Substitutions in a Minibinder for a Bacterial PaaI Family Thioesterase

The target is a bacterial PaaI family thioesterase.

Target sequence: MSLRPLPLPDRGLDSLFGYSELLHGDGEMRARIPVRPDLLQPFGLVHGGLYAAVAETLASIGTYMGVHERGMQAMGLSNSTSFLRPILHGHVNAHARVFHRGASTWLWDVEIRDDDDKLCAVTRMTIAVRPPRS

Starting binder sequence: GEEEAKERIREALAELNGSPNAERIDDSVLEKIARYARKRGFDPERVTPEEVLELAKAAVLENPKDPAFNAWFAMNFPEEAQEVLEALARAR

Every structure and every binding outcome below is inferred by computation, and none has been measured.

Q: The first candidate carries Ala81→Ile, in the binder's helix 5. Ala81 makes only slight contact with the target's Tyr64. With respect to the target, would you kindly let me know whether the Ala81→Ile variant is predicted to be an improvement on the starting design?

A: No, it is predicted to be roughly equal, so the starting design remains the running best. Ile81 still only grazes the target's Tyr64. The likely reason is that the extra nonpolar bulk finds no new partner on the target.

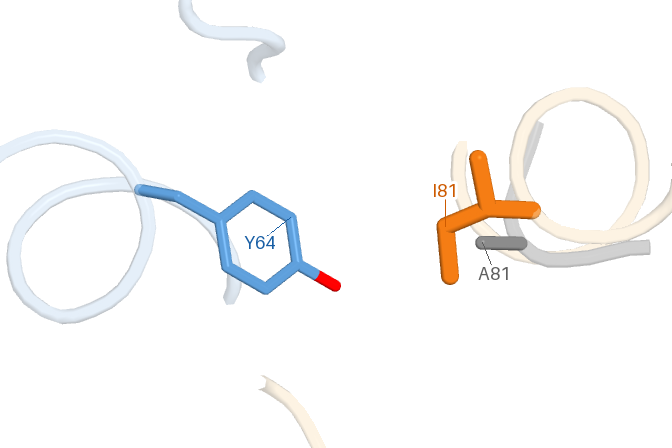
Close-up of Ala81→Ile, with the old side chain in gray, the new one in orange and the target's Tyr64 in blue. In every panel, a dashed line is a polar contact in that particular model; the text goes by what most predictions agree on, which may be fewer bonds.

Q: The next candidate carries Ala89→Arg, near the end of helix 5. Ala89 rests its small side chain against the target's Pro132. If Ala89→Arg were made, would you call the result a stronger or weaker binder?

A: Stronger, by prediction, and Arg89 is carried forward in the running best. Arg89 still packs against the target's Pro132 and now also covers Pro131 and Gly71. Elsewhere, the binder's Asn21 loses its packing against the target's Asp10. The gain probably comes from the longer side chain, which can cover more of the target than a single methyl group can.

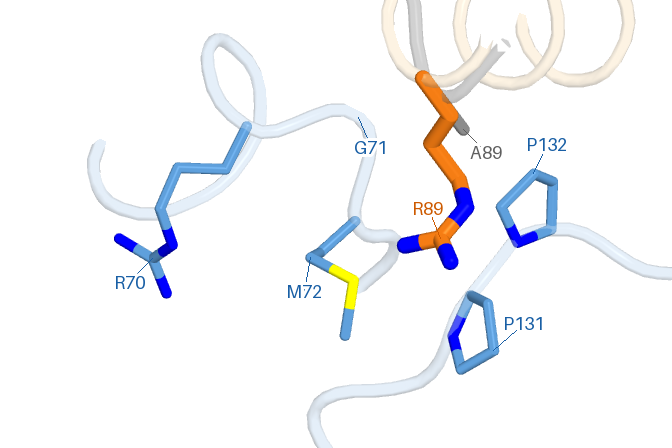
Close-up of Ala89→Arg, with the target's Arg70, Gly71, Met72, Pro131 and Pro132.

Q: This candidate changes a loop residue, Arg24→Glu. In the running best, Arg24 lies close to the target's Asp10 and Ser15 but touches them only lightly. Before I put Arg24→Glu on the order sheet, tell me: does it hurt binding to the target?

A: Yes, predicted binding suffers, and Arg24 stays. Glu24 holds no steady contact with the target. The substitution reverses the charge close to the target's Asp10, so repulsion between two acidic side chains is a plausible cause.

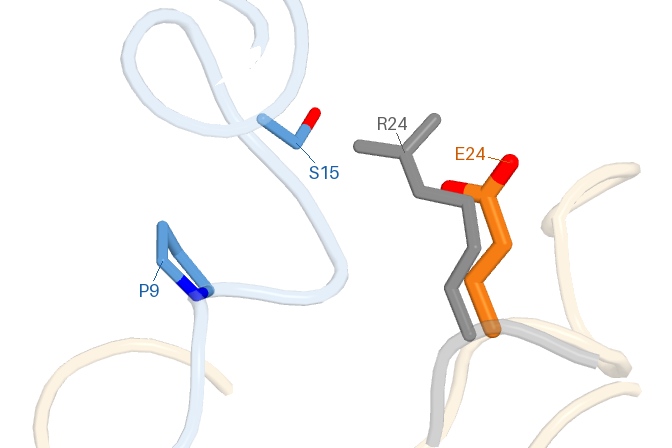
Close-up of Arg24→Glu, with the target's Pro9 and Ser15.

Q: Now consider Ala74→Glu, in helix 4. Ala74 packs its small side chain against the target's Tyr64. How would Ala74→Glu change the binder's engagement with the target?

A: It is predicted to weaken engagement severely, so Ala74 stays. The model cannot place this candidate on the target with confidence, which leaves no reliable new contacts to describe. A larger, charged side chain probably does not suit a spot where a small nonpolar one sits against an aromatic ring.

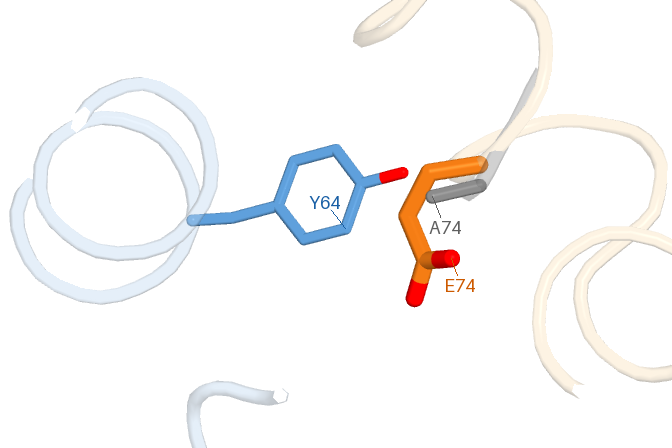
Close-up of Ala74→Glu, with the target's Tyr64.

Q: The next substitution is Leu88→Phe, in helix 5. Leu88 packs against the target's His68. Does Leu88→Phe disrupt the binder's association with the target?

A: No, association is predicted to be promoted, and Phe88 joins Arg89 in the running best. Phe88 keeps the contact with the target's His68 and adds packing against Glu69. The backbone of the binder's Pro64 also gains a hydrogen bond to His68, while the binder's Lys65 gives up its packing on Glu69. A broad aromatic side chain likely makes a better partner for the histidine ring than leucine does.

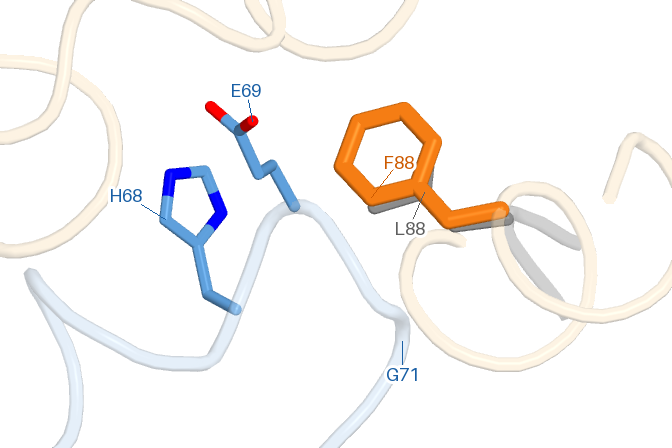
Close-up of Leu88→Phe, with the target's His68, Glu69 and Gly71.

Q: This candidate carries Val29→Thr, in helix 2. Val29 packs against the target's Pro7. With respect to the target, would you kindly let me know whether the Val29→Thr variant is predicted to be an improvement on the running best?

A: No, it is predicted to be a step backward, and Val29 stays. Thr29 is left with only a faint touch on the target's Pro7. The two side chains are similar in size, so the likely problem is polarity: a hydroxyl replaces a methyl group against a nonpolar proline.

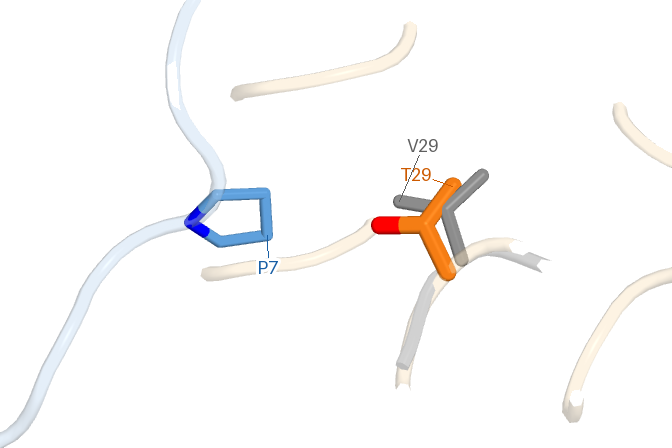
Close-up of Val29→Thr, with the target's Pro7.

Q: Next comes Pro67→Phe, at the start of helix 4. Pro67 packs against the target's Met65. If Pro67→Phe were made, would you call the result a stronger or weaker binder?

A: Much weaker, by prediction, so Pro67 stays. Phe67 itself keeps the contact with the target's Met65 and adds one with His68. Its neighborhood pays for this: the binder's Ala68 no longer packs on the target's His24, and Gln82 loses its side-chain hydrogen bond to the backbone of the target's Arg133. The added bulk may push other parts of the binder out of place.

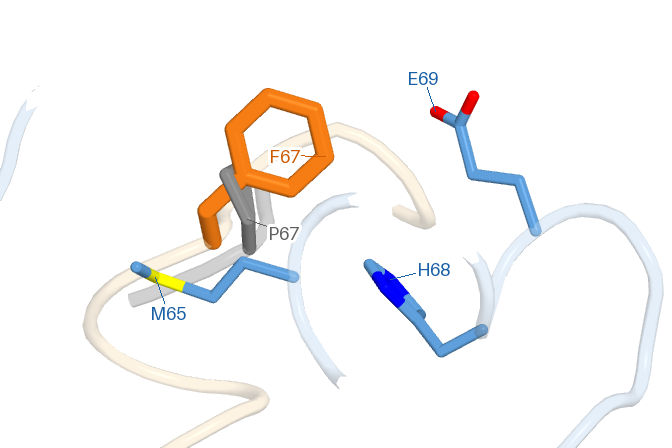
Close-up of Pro67→Phe, with the target's Met65, His68 and Glu69.

Q: This candidate changes helix 5 again, with Glu86→Arg. Glu86 packs against the target's Pro132. Before I put Glu86→Arg on the order sheet, tell me: does it hurt binding to the target?

A: No, it is predicted to help, and Arg86 joins Phe88 and Arg89 in the running best. Arg86 keeps the packing on the target's Pro132, and its side chain adds a hydrogen bond to the backbone of the target's Arg133. That extra bond is the likeliest source of the gain. Attraction between charges is a poor explanation, since both residues are arginines.

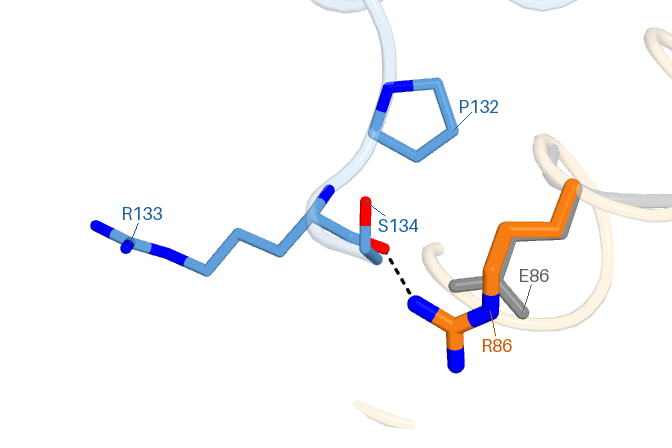
Close-up of Glu86→Arg, with the target's Pro132, Arg133 and Ser134.

Q: The same position now takes a small side chain, Arg86→Ala. Arg86 packs on the target's Pro132 and hydrogen-bonds to the backbone of Arg133. How would Arg86→Ala change the binder's engagement with the target?

A: It is predicted to weaken engagement, and Arg86 stays. Ala86 only brushes the target's Pro132, and the hydrogen bond to Arg133 is gone. The binder's Ser19 also loses its side-chain hydrogen bond to the backbone of the target's Asp10. Alanine is short and has no polar group in its side chain, so it likely cannot replace what arginine does here.

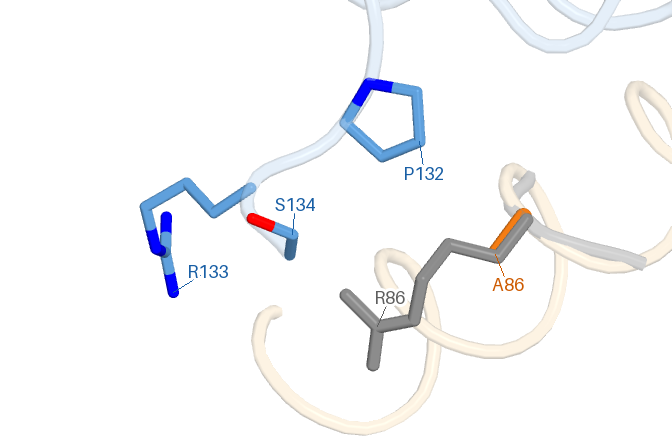
Close-up of Arg86→Ala, with the target's Pro132, Arg133 and Ser134.

Q: A large aromatic side chain follows at that position, Arg86→Trp. It would replace the same packing on the target's Pro132 and the same hydrogen bond to the backbone of Arg133. Does Arg86→Trp disrupt the binder's association with the target?

A: Yes, association is predicted to be disrupted, and Arg86 stays. Yet Trp86 packs on both Pro132 and Arg133 of the target and keeps a side-chain hydrogen bond to the backbone of Arg133. The one visible loss is the binder's Phe88 coming away from the target's Glu69. Crowding by the bulky ring could be responsible, but the contacts explain this result only in part.

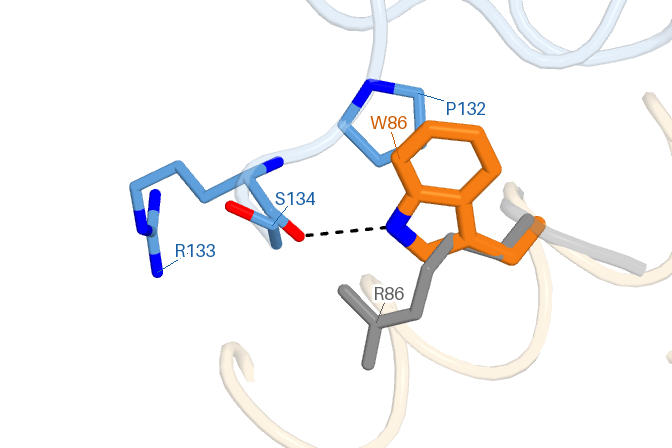
Close-up of Arg86→Trp, with the target's Pro132, Arg133 and Ser134.

Q: This candidate carries Ala68→His, in helix 4. Ala68 packs against the target's His24. With respect to the target, would you kindly let me know whether the Ala68→His variant is predicted to be an improvement on the running best?

A: No, it is predicted to be a step backward, and Ala68 stays. His68 of the binder leaves the target's His24 and packs on Leu6 and Pro7 instead. The binder's Ala71 gains packing on Leu6, and Lys65 now packs on Glu69 but loses its salt bridge with it. Ile25 also lets go of the target's Asp10, and Met75 of Ile61. The larger side chain probably does not fit where alanine did, and the rearrangement costs more than it returns.

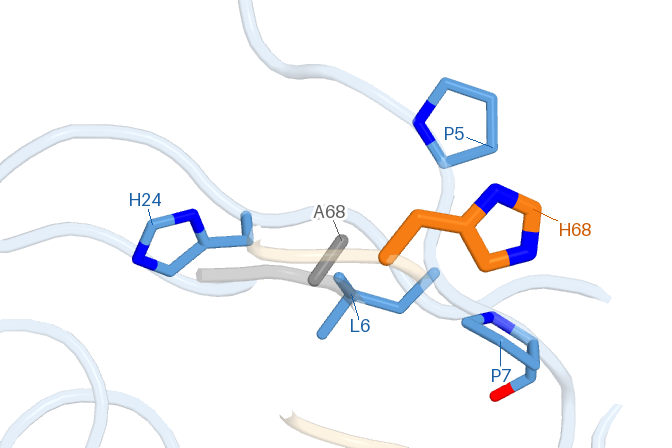
Close-up of Ala68→His, with the target's Pro5, Leu6, Pro7 and His24.

Q: At the last residue of the binder, consider Arg92→Gly. Arg92 packs on the target's Arg70 and hydrogen-bonds to its backbone. If Arg92→Gly were made, would you call the result a stronger or weaker binder?

A: Neither; it is predicted to be comparable to before, and the running best keeps Arg92. Gly92 has no steady contact with the target, and the binder's Asn70 also loses its hydrogen bond to the target's His68. Since these losses barely register, Arg92 probably contributes little, perhaps because a chain end tends to be flexible.

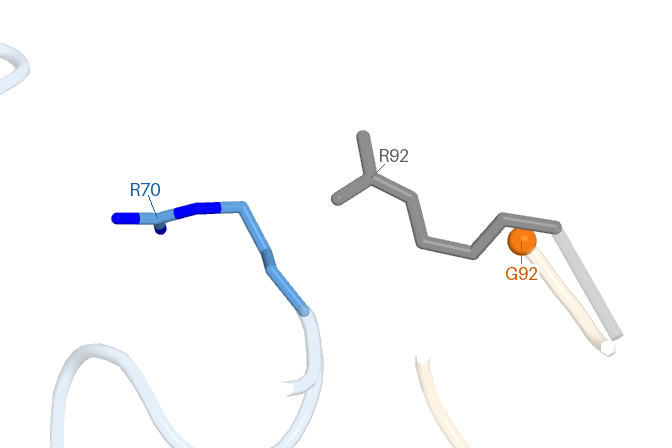
Close-up of Arg92→Gly, with the target's Arg70.

Q: Position 88 returns with Phe88→Ser. Phe88 packs on the target's His68 and Glu69. Before I put Phe88→Ser on the order sheet, tell me: does it hurt binding to the target?

A: Yes, predicted binding suffers, and Phe88 stays. Ser88 merely grazes the target's Gly71. Arg86 of the binder gains packing on Ser134, and the side chain of Arg89 gains a hydrogen bond to the backbone of Gly71. Against that, Lys65 loses its salt bridge with the target's Glu69, and Leu85 its packing on Tyr64. A small polar side chain likely cannot replace the aromatic surface.

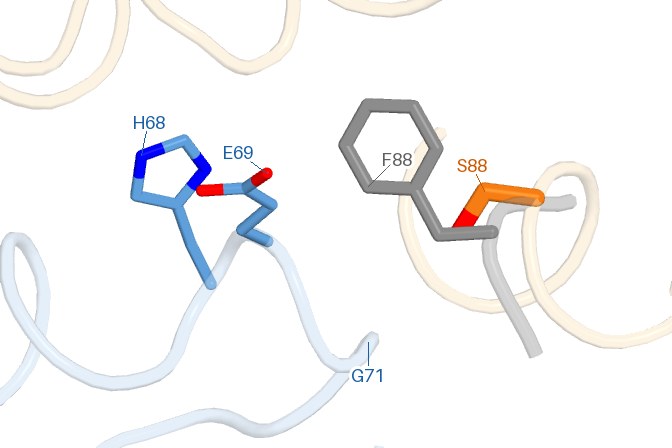
Close-up of Phe88→Ser, with the target's His68, Glu69 and Gly71.

Q: This candidate carries Gln82→Glu, in helix 5. The Gln82 side chain hydrogen-bonds to the target's Gln73 and to the backbone of Arg133, and it packs on Pro132. How would Gln82→Glu change the binder's engagement with the target?

A: It is predicted to weaken engagement, and Gln82 stays. Glu82 keeps only glancing contact with the target's Gln73, Pro132 and Arg133, and both hydrogen bonds are lost. The two side chains are nearly the same size, so the likely cause is the exchange of a neutral amide for a negative charge.

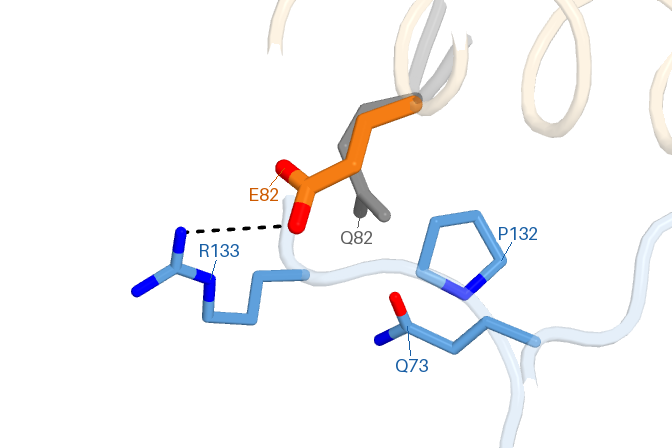
Close-up of Gln82→Glu, with the target's Gln73, Pro132 and Arg133.

Q: Position 86 comes up once more, with Arg86→Tyr. The packing on the target's Pro132 and the hydrogen bond to the backbone of Arg133 are again at stake. Does Arg86→Tyr disrupt the binder's association with the target?

A: Yes, association is predicted to be disrupted, and Arg86 stays. Tyr86 scarcely meets the target's Pro132 and makes no hydrogen bond to Arg133. The binder's Asn70 loses its hydrogen bond to the target's His68, and Phe88 its packing on Glu69. Phe88 lost that same contact with tryptophan at 86, so an aromatic ring here may interfere with its neighbor.

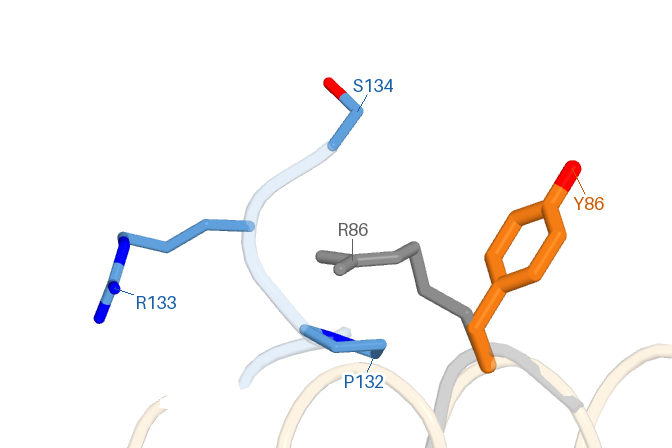
Close-up of Arg86→Tyr, with the target's Pro132, Arg133 and Ser134.

Q: Now consider Leu85→Phe, in helix 5. Leu85 packs against six target residues: Tyr64, His68, Gly71, Met72, Gln73 and Pro132. With respect to the target, would you kindly let me know whether the Leu85→Phe variant is predicted to be an improvement on the running best?

A: No, it is predicted to be a large step backward, and Leu85 stays. The model finds no placement it trusts, so the new contacts cannot be read. Phenylalanine is also nonpolar, which points to size or shape: a bulkier ring probably does not fit among so many neighbors.

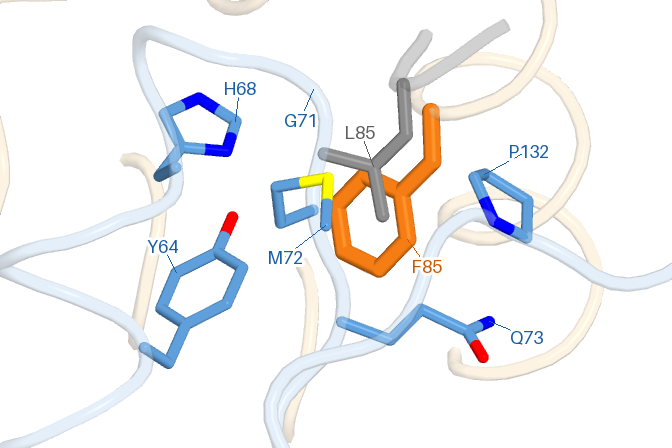
Close-up of Leu85→Phe, with the target's Tyr64, His68, Gly71, Met72, Gln73 and Pro132.

Q: This candidate carries Asn76→Ser, in helix 4. Asn76 hydrogen-bonds to the target's Asp10 and packs on Arg11, and its backbone also hydrogen-bonds to Arg11. If Asn76→Ser were made, would you call the result a stronger or weaker binder?

A: Neither; it is predicted to be comparable to before, and Asn76 stays. Ser76 keeps only the backbone hydrogen bond to the target's Arg11. Meanwhile the binder's Trp72 gains a hydrogen bond to Asp10, which may make up for the one that is lost.

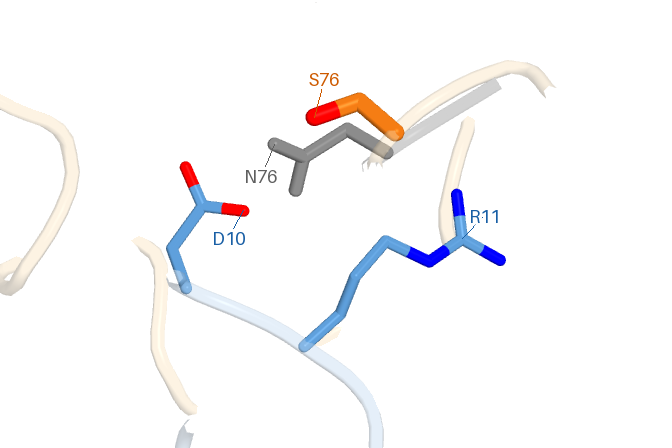
Close-up of Asn76→Ser, with the target's Asp10 and Arg11.

The overall best is therefore the running best that has stood since Glu86→Arg. It carries three substitutions, Glu86→Arg, Leu88→Phe and Ala89→Arg, and is predicted to bind far better than the starting design.

Final binder sequence: GEEEAKERIREALAELNGSPNAERIDDSVLEKIARYARKRGFDPERVTPEEVLELAKAAVLENPKDPAFNAWFAMNFPEEAQEVLRAFRRAR

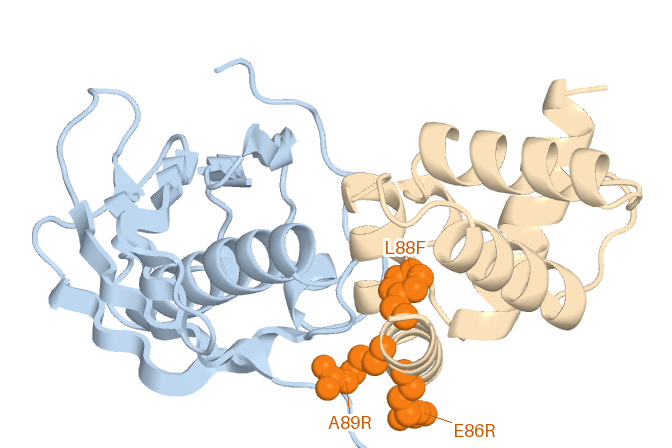
The whole final complex, with the target in pale blue, the binder in pale orange and the side chains that differ from the start shown as orange spheres.

What does this target want from a binder? The predictions favor a helix 5 that covers the target's His68 to Gln73 stretch and its Pro131 to Arg133 stretch. Position 85 calls for leucine, since even phenylalanine is predicted to fail badly. Position 88 favors an aromatic side chain, with phenylalanine ahead of both leucine and serine. Position 86 favors arginine over glutamate, alanine, tryptophan and tyrosine. A hydrogen bond to the backbone of the target's Arg133 seems to help there, but tryptophan keeps that bond and still ranks lower, so the bond alone is not enough. Position 89 favors a long arginine over alanine, the only other residue tried. Position 82 favors a neutral glutamine over glutamate.

On helix 4, the predictions favor keeping alanine at 68 and 74 and proline at 67, where every larger side chain tried is predicted to cost binding. Elsewhere, position 29 favors nonpolar valine against the target's Pro7, and position 24 favors arginine over an acidic residue near Asp10. Positions 76, 81 and 92 appear tolerant, though each rests on a single substitution. Trp72, Met75 and Ala71 of the binder also touch the target but were never varied, so their importance remains open.

The main things to avoid are bulk where a small or closely surrounded side chain already fits, acidic groups at 24, 74, 82 and 86, and polar replacements for the nonpolar side chains at 29 and 88. A new contact is not a gain in itself: several candidates add one and are still predicted to bind less well, often while neighboring contacts are lost.